# Designing an antibody Fv against a DUF5615 family PIN-like protein

The target is a DUF5615 family PIN-like protein from *Synechococcus elongatus*.

Target sequence: MKLLIDENLSPLLAQYAEQRRGYIAEAVHNIGFKRTSDEEIFAYAITHQQVVVTINYKDFLYLAQRLDPHPGVIVIREAGLSRSQQWERLDAALEYLEDLGTDLINQILEVKGIAEFRILQIPPL

Starting Fv, numbered sequentially along each chain: VH: EVQLVESGGGLVKPGGSLKLSCAASGFDFSDYLMSWVRQTPEKRLEWVAMINYNGRRKYYPDSVKGRFTISRDNAKNTLYLQMSSLRSEDTAMYYCARVGGAFRLAYWGQGTLVTVSA VL: DIQMTQSPASQSASLGESVTITCLASQTVSYLLAWYQQKPGKSPQLLIYAVDKLADGVPSRFSGSGSGTKFSFKISSLQAEDFVSYYCQQAGNGRITFGGGTKLEIK

Backbone model:
């Protein structure tokens, strides 16, 4: 699984995902996008086979319904998280996905807390 | 400067046990996925263990599963490999390696030699 | 586990020539493929990761390509220091396996 960290999350999450868990990860902040819509971010992620990590649930839900097949989206639903807390949620989400042994193709993983996850099929089957 | 220094190798009889250590310096050890890789006398490279940054997840090939245990002490910046039920085919140079994204092994120690012989 | 068949096992070449080393996987390997160099008496050194990405400080005469089950490693314009051993590595499903190695010898 490859990750793309949305601009509203710390770019250090990409570094942590690589160093701590061995994933390939990029941060939108580091790839030279000057004015980037969520549609442009999602299109980039589809082309590069990346799972988007974001806090923007409604925007990416809308895009995932329209731009399939897609690699998936991880949405952190909690607001106001520090960098350390953002990593705790992403780390727990990645561990949960490892235990399931599945990809996120055409799915959204909602991270509602460190131990609270919901997977949505988007678009619906 | 990233440095990895293995120790604890030696001669051991079949069925014996040995614990290897790897002292890490020059980086924040607790931030990294770590691995053990061995090289046989025939020069084949074989991955033998991997452990995530906080020690909660450990991975092994079937050839050593149940016999080898990887562990880490982040307070001491040290990686370990506990080997038991050793066999002649476990004879190798054992390397400590730091793992990066895409599971690349960019940093290796000098190795420590383990010889399993009757 | 995915087996990696690396060929050739040894190769002779002259300074300034180009060589290609191949790894075949027993099943599809995604982008998690790397190439290592090993000098006598030294530990392996990373050259290429993620199929085609150069590791830091690695000269551009080294390149990687491939997809699926077949991957290639090329050295263009061989230098004296390049006549050593090379290994491929896959990490599909988080399980690491290496190719059998290729010893490159000066003609």
């Amino acid at each position: 699984m490859k990750l793309l960290i949305d601009e509203n999350l710390s770019p250090l999450l990409a570094q942590y995902a690589e160093q701590r868990r061995g994933y390939i990860a990029e941060a939108v902040h580091n790839i030279g996008f000057k004015r980037t819509s969520d549609e442009e971010i999602f299109a980039y992620a589809i082309t590069h086979q990346q799972v988007v990590v974001t806090i923007n649930y409604k925007d990416f839900l809308y895009l995932a319904q329209r731009l399939d097949p897609h690699p998936g989206v991880i949405v952190i639903r909690e607001a106001g998280l520090s960098r350390s807390q953002q990593w705790e949620r992403l780390d727990a989400a990645l561990e949960y996905l490892e235990d399931l042994g599945t990809d996120l193709i055409n799915q959204i993983l909602e991270v509602k807390g460190i131990a609270e996850f919901r997977i949505l099929q988007i678009p619906p089957l | 400067e990233v440095q990895l220094v293995e120790s604890g190798g030696g001669l051991v009889k079949p069925g014996g046990s040995l614990k290897l250590s790897c002292a890490a310096s020059g980086f924040d050890f607790s931030d990294y996925l770590m691995s053990w890789v061995r090289q046989t006398p025939e020069k084949r490279l074989e991955w033998v263990a991997m452990i995530n940054y906080n020690g909660r997840r450990k991975y092994y090939p079937d050839s050593v599963k149940g016999r080898f245990t990887i562990s880490r002490d982040n307070a001491k910046n040290t990686l370990y490999l506990q080997m038991s039920s050793l066999r002649s085919e476990d004879t190798a140079m054992y390397y400590c390696a730091r793992v990066g994204g895409a599971f690349r092994l960019a940093y290796w120690g000098q190795g420590t030699l383990v010889t399993v012989s009757a | 586990d995915i087996q990696m068949t690396q060929s050739p096992a040894s190769q002779s070449a002259s300074l300034g020539e180009s060589v290609t080393i191949t790894c075949l996987a027993s099943q599809t390997v995604s982008y998690l493929l790397a190439w290592y160099q090993q000098k006598p008496g030294k530990s392996p050194q990373l050259l290429i990761y993620a199929v085609d990405k150069l590791a830091d400080g690695v000269p551009s005469r080294f390149s990687g390509s491939g997809s699926g089950t077949k991957f290639s490693f090329k050295i263009s314009s061989l230098q004296a220091e390049d006549f050593v051993s090379y290994y491929c590595q896959q990490a599909g499903n988080g399980r690491i396996t290496f190719g059998g190695g290729t010893k490159l010898e000066i003609k």

All structures and binding effects here come from computation rather than measurement.

## Mutant 1

What do heavy-chain Tyr32Ile, Tyr59His and Phe103Met do together? Predicted binding is weaker than for the starting design. Ile32 still rests against target Gln19 but cannot hydrogen-bond to it, and His59 gives up the tyrosine's hydrogen bond and packing with target Glu98. Met103's new packing on target Gly22 apparently fails to compensate.

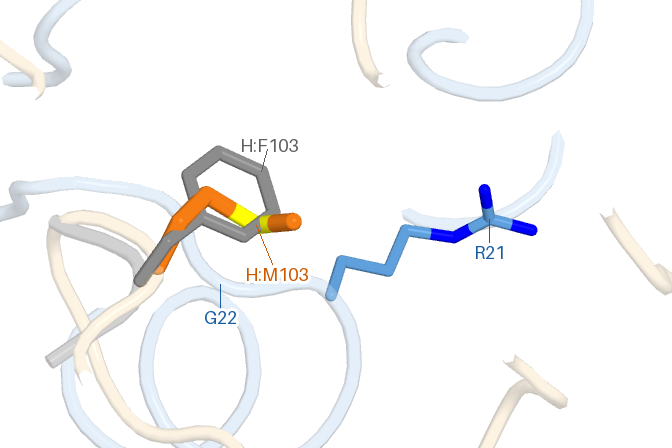
Heavy-chain Phe103Met near target Arg21 and Gly22, with the old side chain gray, the new one orange and target residues blue. Each close-up shows one of several predicted models, with close polar atoms joined by dashes; the text counts only contacts that most of the models share.

## Mutant 2

How does light-chain Leu32Tyr compare with the start? The modelled interface improves. Leucine in this CDR-L1 position has no lasting target contact, whereas tyrosine packs against target Ile24 and hydrogen-bonds to the Met1 backbone. A longer, hydroxyl-tipped ring seems to suit this partly nonpolar patch. The edit is kept.

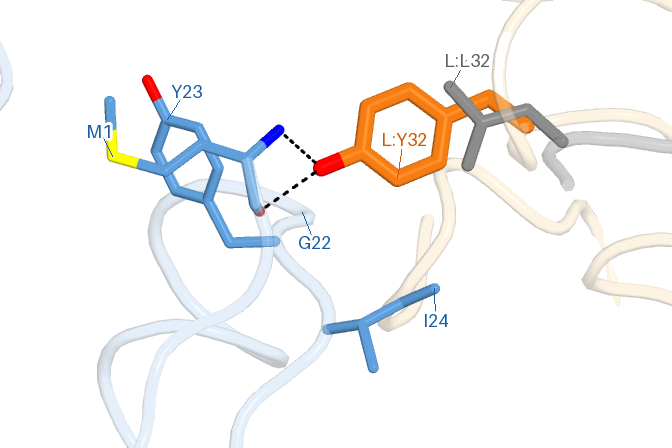
Light-chain Leu32Tyr with target Met1, Gly22, Tyr23 and Ile24.

## Mutant 3

What follows from heavy-chain Leu33Tyr? It is predicted to bind far worse than the best design so far. Leu33, in CDR-H1, makes a backbone hydrogen bond with target Gln19, and with tyrosine no reliable complex emerges. The ring may be too bulky for such a close approach.

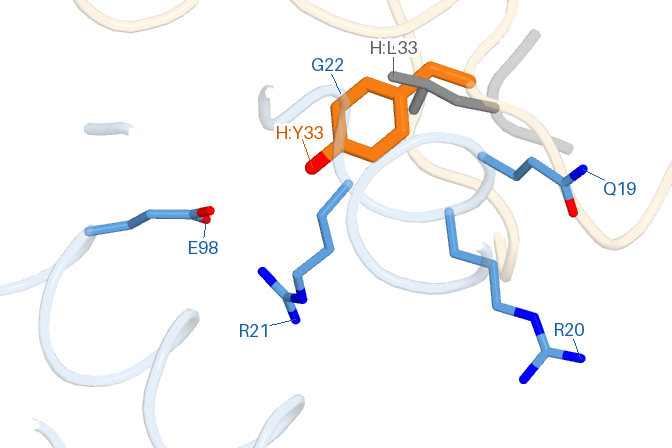
Heavy-chain Leu33Tyr with target Gln19 through Gly22 and Glu98.

## Mutant 4

What about light-chain Gly94Gln? Predicted affinity is higher. Glycine makes no stable contact from this CDR-L3 site, while glutamine hydrogen-bonds to target Tyr23, plausibly because its amide can span the gap. This edit joins light-chain Tyr32.

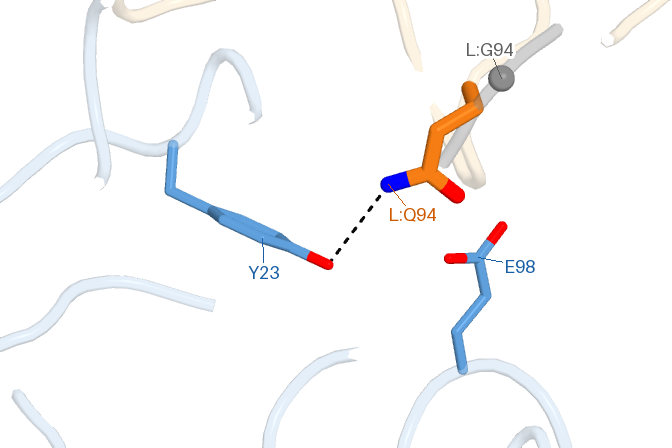
Light-chain Gly94Gln with target Tyr23 and Glu98.

## Mutant 5

How do heavy-chain Asp31Ser, Tyr53Leu and Gly101Met fare? They are strongly disfavored by the calculation, which finds no dependable binding arrangement. Serine cannot reproduce Asp31's salt bridge to target Arg20. Leucine lacks the ring and hydroxyl with which Tyr53 packs against target Arg20, Trp87 and Asp91 and hydrogen-bonds to the latter pair. Met101 also adds bulk, so the blame cannot be assigned.

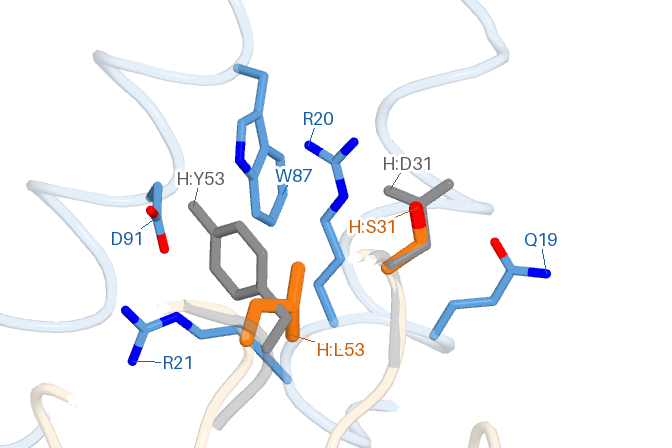
Heavy-chain Tyr53Leu and Asp31Ser, overlaid on the earlier pose, near target Arg20, Trp87 and Asp91.

## Mutant 6

What happens with heavy-chain Tyr32Phe and Phe103Tyr plus light-chain Asn93Arg? Predicted binding is about the same, and none is kept. Phe32 preserves the packing on target Gln19. Tyr103 adds a hydrogen bond to the target Arg21 backbone, and Arg93 adds one to the target Gly101 backbone, without evident benefit.

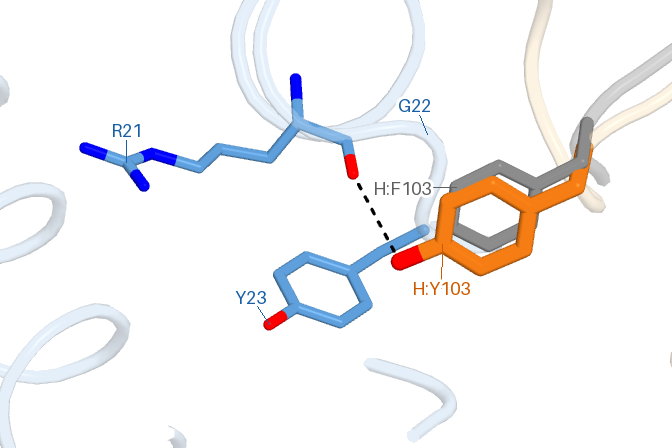
Heavy-chain Phe103Tyr with target Arg21, Gly22 and Tyr23.

## Mutant 7

And if heavy-chain Tyr32Phe and light-chain Asn93Arg come with heavy-chain Asn52Ile instead? This mutant is predicted to bind better, and all three edits carry forward. Their own contacts explain little: Phe32 stays on target Gln19, Ile52 only grazes target Arg20 and Arg21, and Arg93 has no lasting partner. Nearby, however, heavy-chain Leu33 gains packing on Arg21, and heavy-chain Tyr53 gains a backbone hydrogen bond with Arg20. The loops may sit more snugly, though no edit is isolated as the cause.

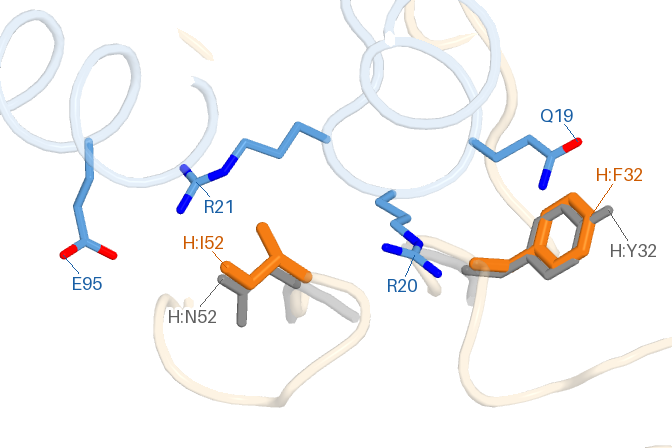
Heavy-chain Asn52Ile and Tyr32Phe with target Gln19, Arg20, Arg21 and Glu95.

## Mutant 8

What is the effect of heavy-chain Arg57Asp and Gly101Glu with light-chain Tyr32Asp? Predicted affinity is far lower, and the complex cannot be placed with confidence. Arg57 normally forms salt bridges with target Glu95, Glu98 and Asp99, which would probably repel an aspartate. The other edits put acid near target Glu18 and remove the ring from target Ile24, so each could contribute.

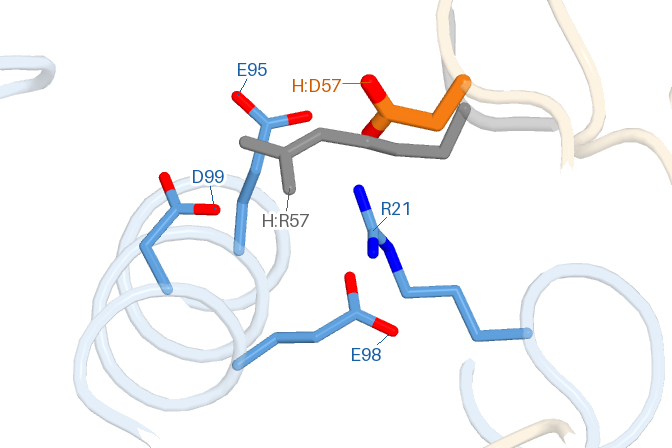
Heavy-chain Arg57Asp, overlaid on the earlier pose, near target Glu95, Glu98 and Asp99.

## Mutant 9

Where do heavy-chain Asp31His, Tyr59Leu and Gly101Asn lead? The modelled interface deteriorates sharply. His31 merely packs against target Arg20 in place of the salt bridge, Leu59 lets go of target Glu98, and heavy-chain Arg57 loses target Glu95. These losses seem to outweigh Asn101's new hydrogen bond and packing with target Glu18.

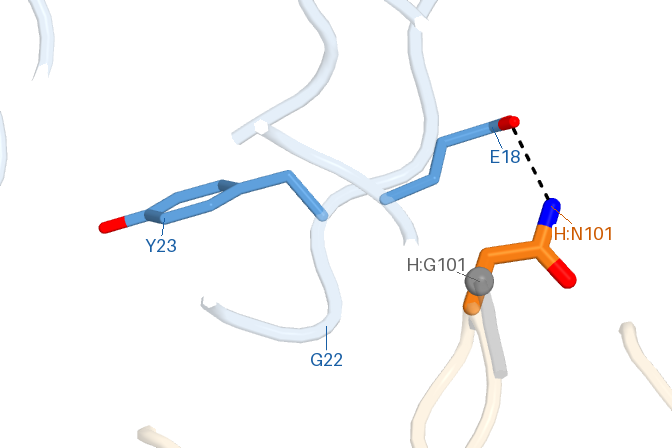
Heavy-chain Gly101Asn with target Glu18, Gly22 and Tyr23.

## Mutant 10

Does heavy-chain Gly100Leu change anything? Predicted affinity is essentially unchanged, so glycine stays. Either residue only brushes target Glu18 and Gly22, suggesting that this CDR-H3 site tolerates bulk without using it.

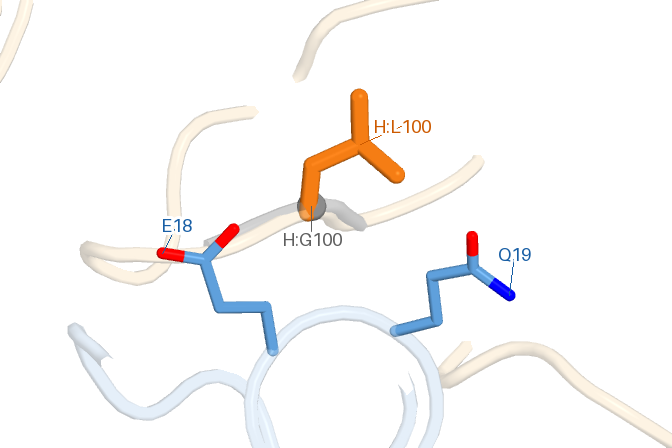
Heavy-chain Gly100Leu with target Glu18 and Gln19.

## Mutant 11

How do heavy-chain Phe32Met, Tyr59Arg and Phe103Ser compare? The mutant is predicted to bind worse. Met32 retains the packing on target Gln19, but Arg59 hardly engages target Glu98 despite their opposite charges. Ser103 keeps the backbone hydrogen bond with target Gly22 and trades ring packing for a side-chain hydrogen bond. Lost aromatic packing is a possible cause.

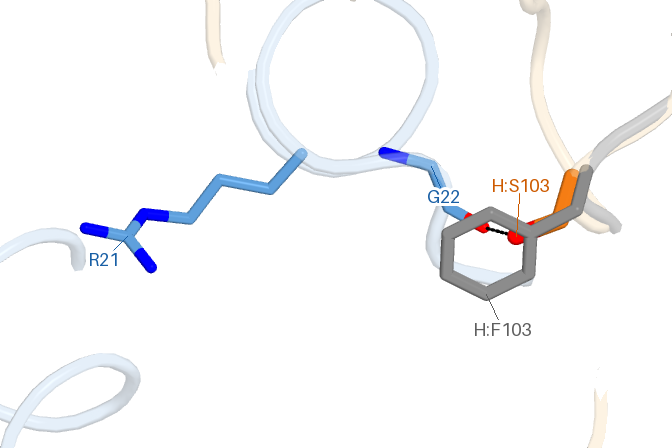
Heavy-chain Phe103Ser with target Arg21 and Gly22.

## Mutant 12

What does heavy-chain Gly101Ser do alone? Predicted binding is weaker. Serine packs against target Glu18, which glycine only skims, but heavy-chain Phe103 loses its backbone hydrogen bond with target Gly22. Even a small side chain may disturb CDR-H3 here, consistent with the setbacks in mutants carrying methionine, glutamate or asparagine.

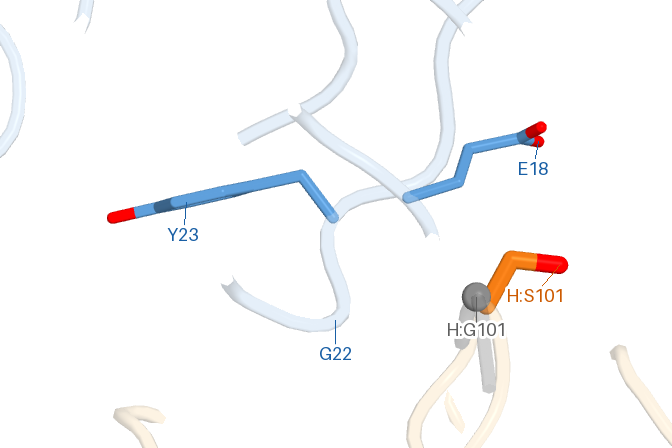
Heavy-chain Gly101Ser with target Glu18, Gly22 and Tyr23.

## Mutant 13

What if heavy-chain Phe32Tyr restores the original residue? The calculation rates it about equally, and phenylalanine remains. Both rings lie against target Gln19, so the hydrogen bond that tyrosine adds there appears dispensable.

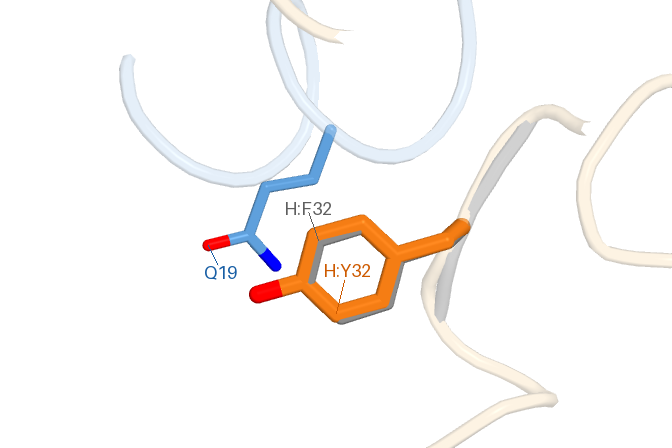
Heavy-chain Phe32Tyr with target Gln19.

## Mutant 14

What comes of heavy-chain Asp31Asn and Leu33Phe with light-chain Tyr32Asp? Predicted binding is much weaker, with no trustworthy pose. Asn31 lacks the charge to pair with target Arg20, and Asp32 lacks the ring that covers target Ile24. Phe33 may be too large where leucine meets target Gln19 and Arg21, as tyrosine seemed to be.

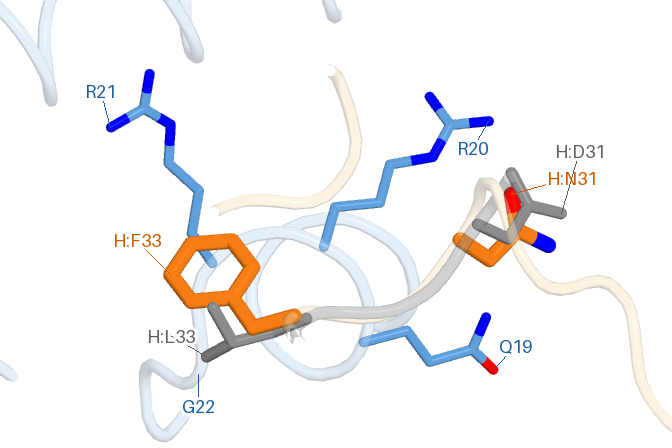
Heavy-chain Leu33Phe and Asp31Asn, overlaid on the earlier pose, near target Gln19, Arg20 and Arg21.

## Mutant 15

How does the Fv respond to heavy-chain Phe32Tyr and Ala106Asp with light-chain Tyr32Pro? The modelled interface deteriorates. Heavy-chain Tyr32 again hydrogen-bonds to target Gln19, and position 106 has no stable contact either way. Proline still touches target Ile24 but loses the hydrogen bond to Met1. Heavy-chain Ala102 also loses target Gly22 and Ile24, and heavy-chain Arg56 loses target Glu95, hinting at a wider shift.

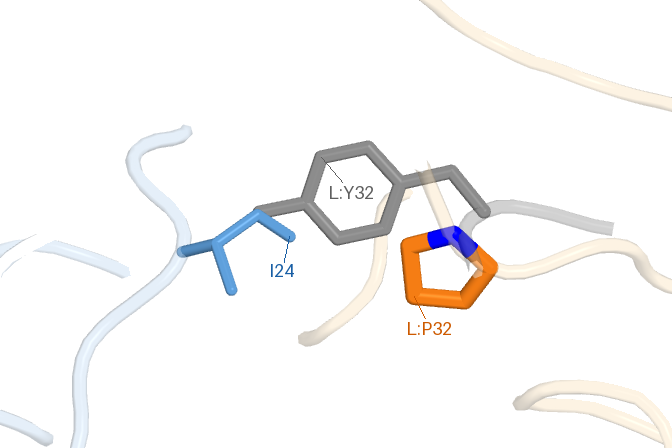
Light-chain Tyr32Pro near target Ile24, with the old binder overlaid on the new pose.

## Mutant 16

What results from heavy-chain Phe32Tyr and Ile52Asn with light-chain Tyr32Lys? Predicted affinity is lower. Lysine holds neither target Met1 nor Ile24, and light-chain Gln94 loses its bond to target Tyr23. Asn52 makes only glancing contact, while heavy-chain Tyr53 loses its backbone bond with target Arg20. Since Phe32Tyr alone is neutral, the other edits are the likelier causes.

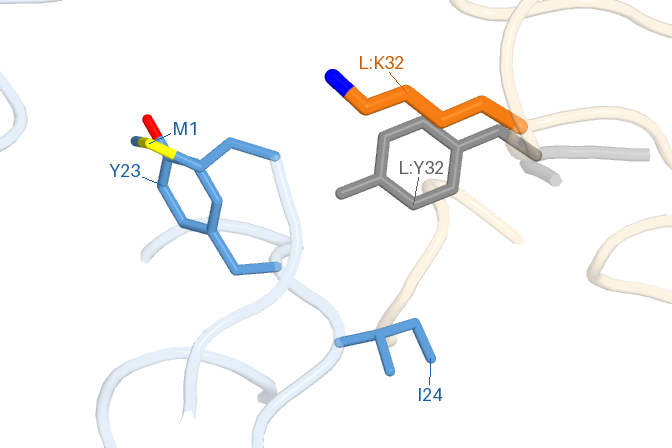
Light-chain Tyr32Lys with target Met1, Tyr23 and Ile24.

## The resulting design and what the predictions favor

Mutant 7 is the best overall, predicted to bind far better than the start, with a confidently modelled interface. It carries heavy-chain Tyr32Phe and Asn52Ile and light-chain Leu32Tyr, Asn93Arg and Gly94Gln.

Final Fv: VH: EVQLVESGGGLVKPGGSLKLSCAASGFDFSDFLMSWVRQTPEKRLEWVAMIIYNGRRKYYPDSVKGRFTISRDNAKNTLYLQMSSLRSEDTAMYYCARVGGAFRLAYWGQGTLVTVSA VL: DIQMTQSPASQSASLGESVTITCLASQTVSYYLAWYQQKPGKSPQLLIYAVDKLADGVPSRFSGSGSGTKFSFKISSLQAEDFVSYYCQQAGRQRITFGGGTKLEIK

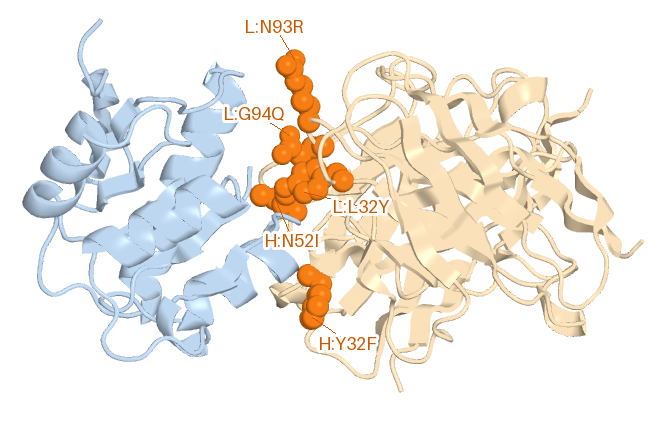
The final complex, with the target pale blue, the binder pale orange and side chains differing from the start as orange spheres.

The clearest predicted gains come from light-chain side chains that reach the target's loops: tyrosine at 32 for target Met1 and Ile24, alongside light-chain Tyr31, and glutamine at 94 for target Tyr23.

On the heavy chain, the predictions favor complementary charges, with Asp31 facing target Arg20, and Arg56 and Arg57 facing the acidic helix around target Glu95. They also favor tyrosines at 53, against target Trp87 and Asp91, and at 59, against target Glu98. These preferences rest on contacts and combined edits, so they are less certain. Heavy-chain 32 accepts phenylalanine or tyrosine against target Gln19, and isoleucine at 52 belongs to the favored combination.

The calculations argue against aromatic bulk at heavy-chain 33 and any replacement tried for heavy-chain Gly101. They favor preserving the backbone hydrogen bonds to target Gln19, Arg20 and Gly22, since new side-chain contacts may not repay their loss.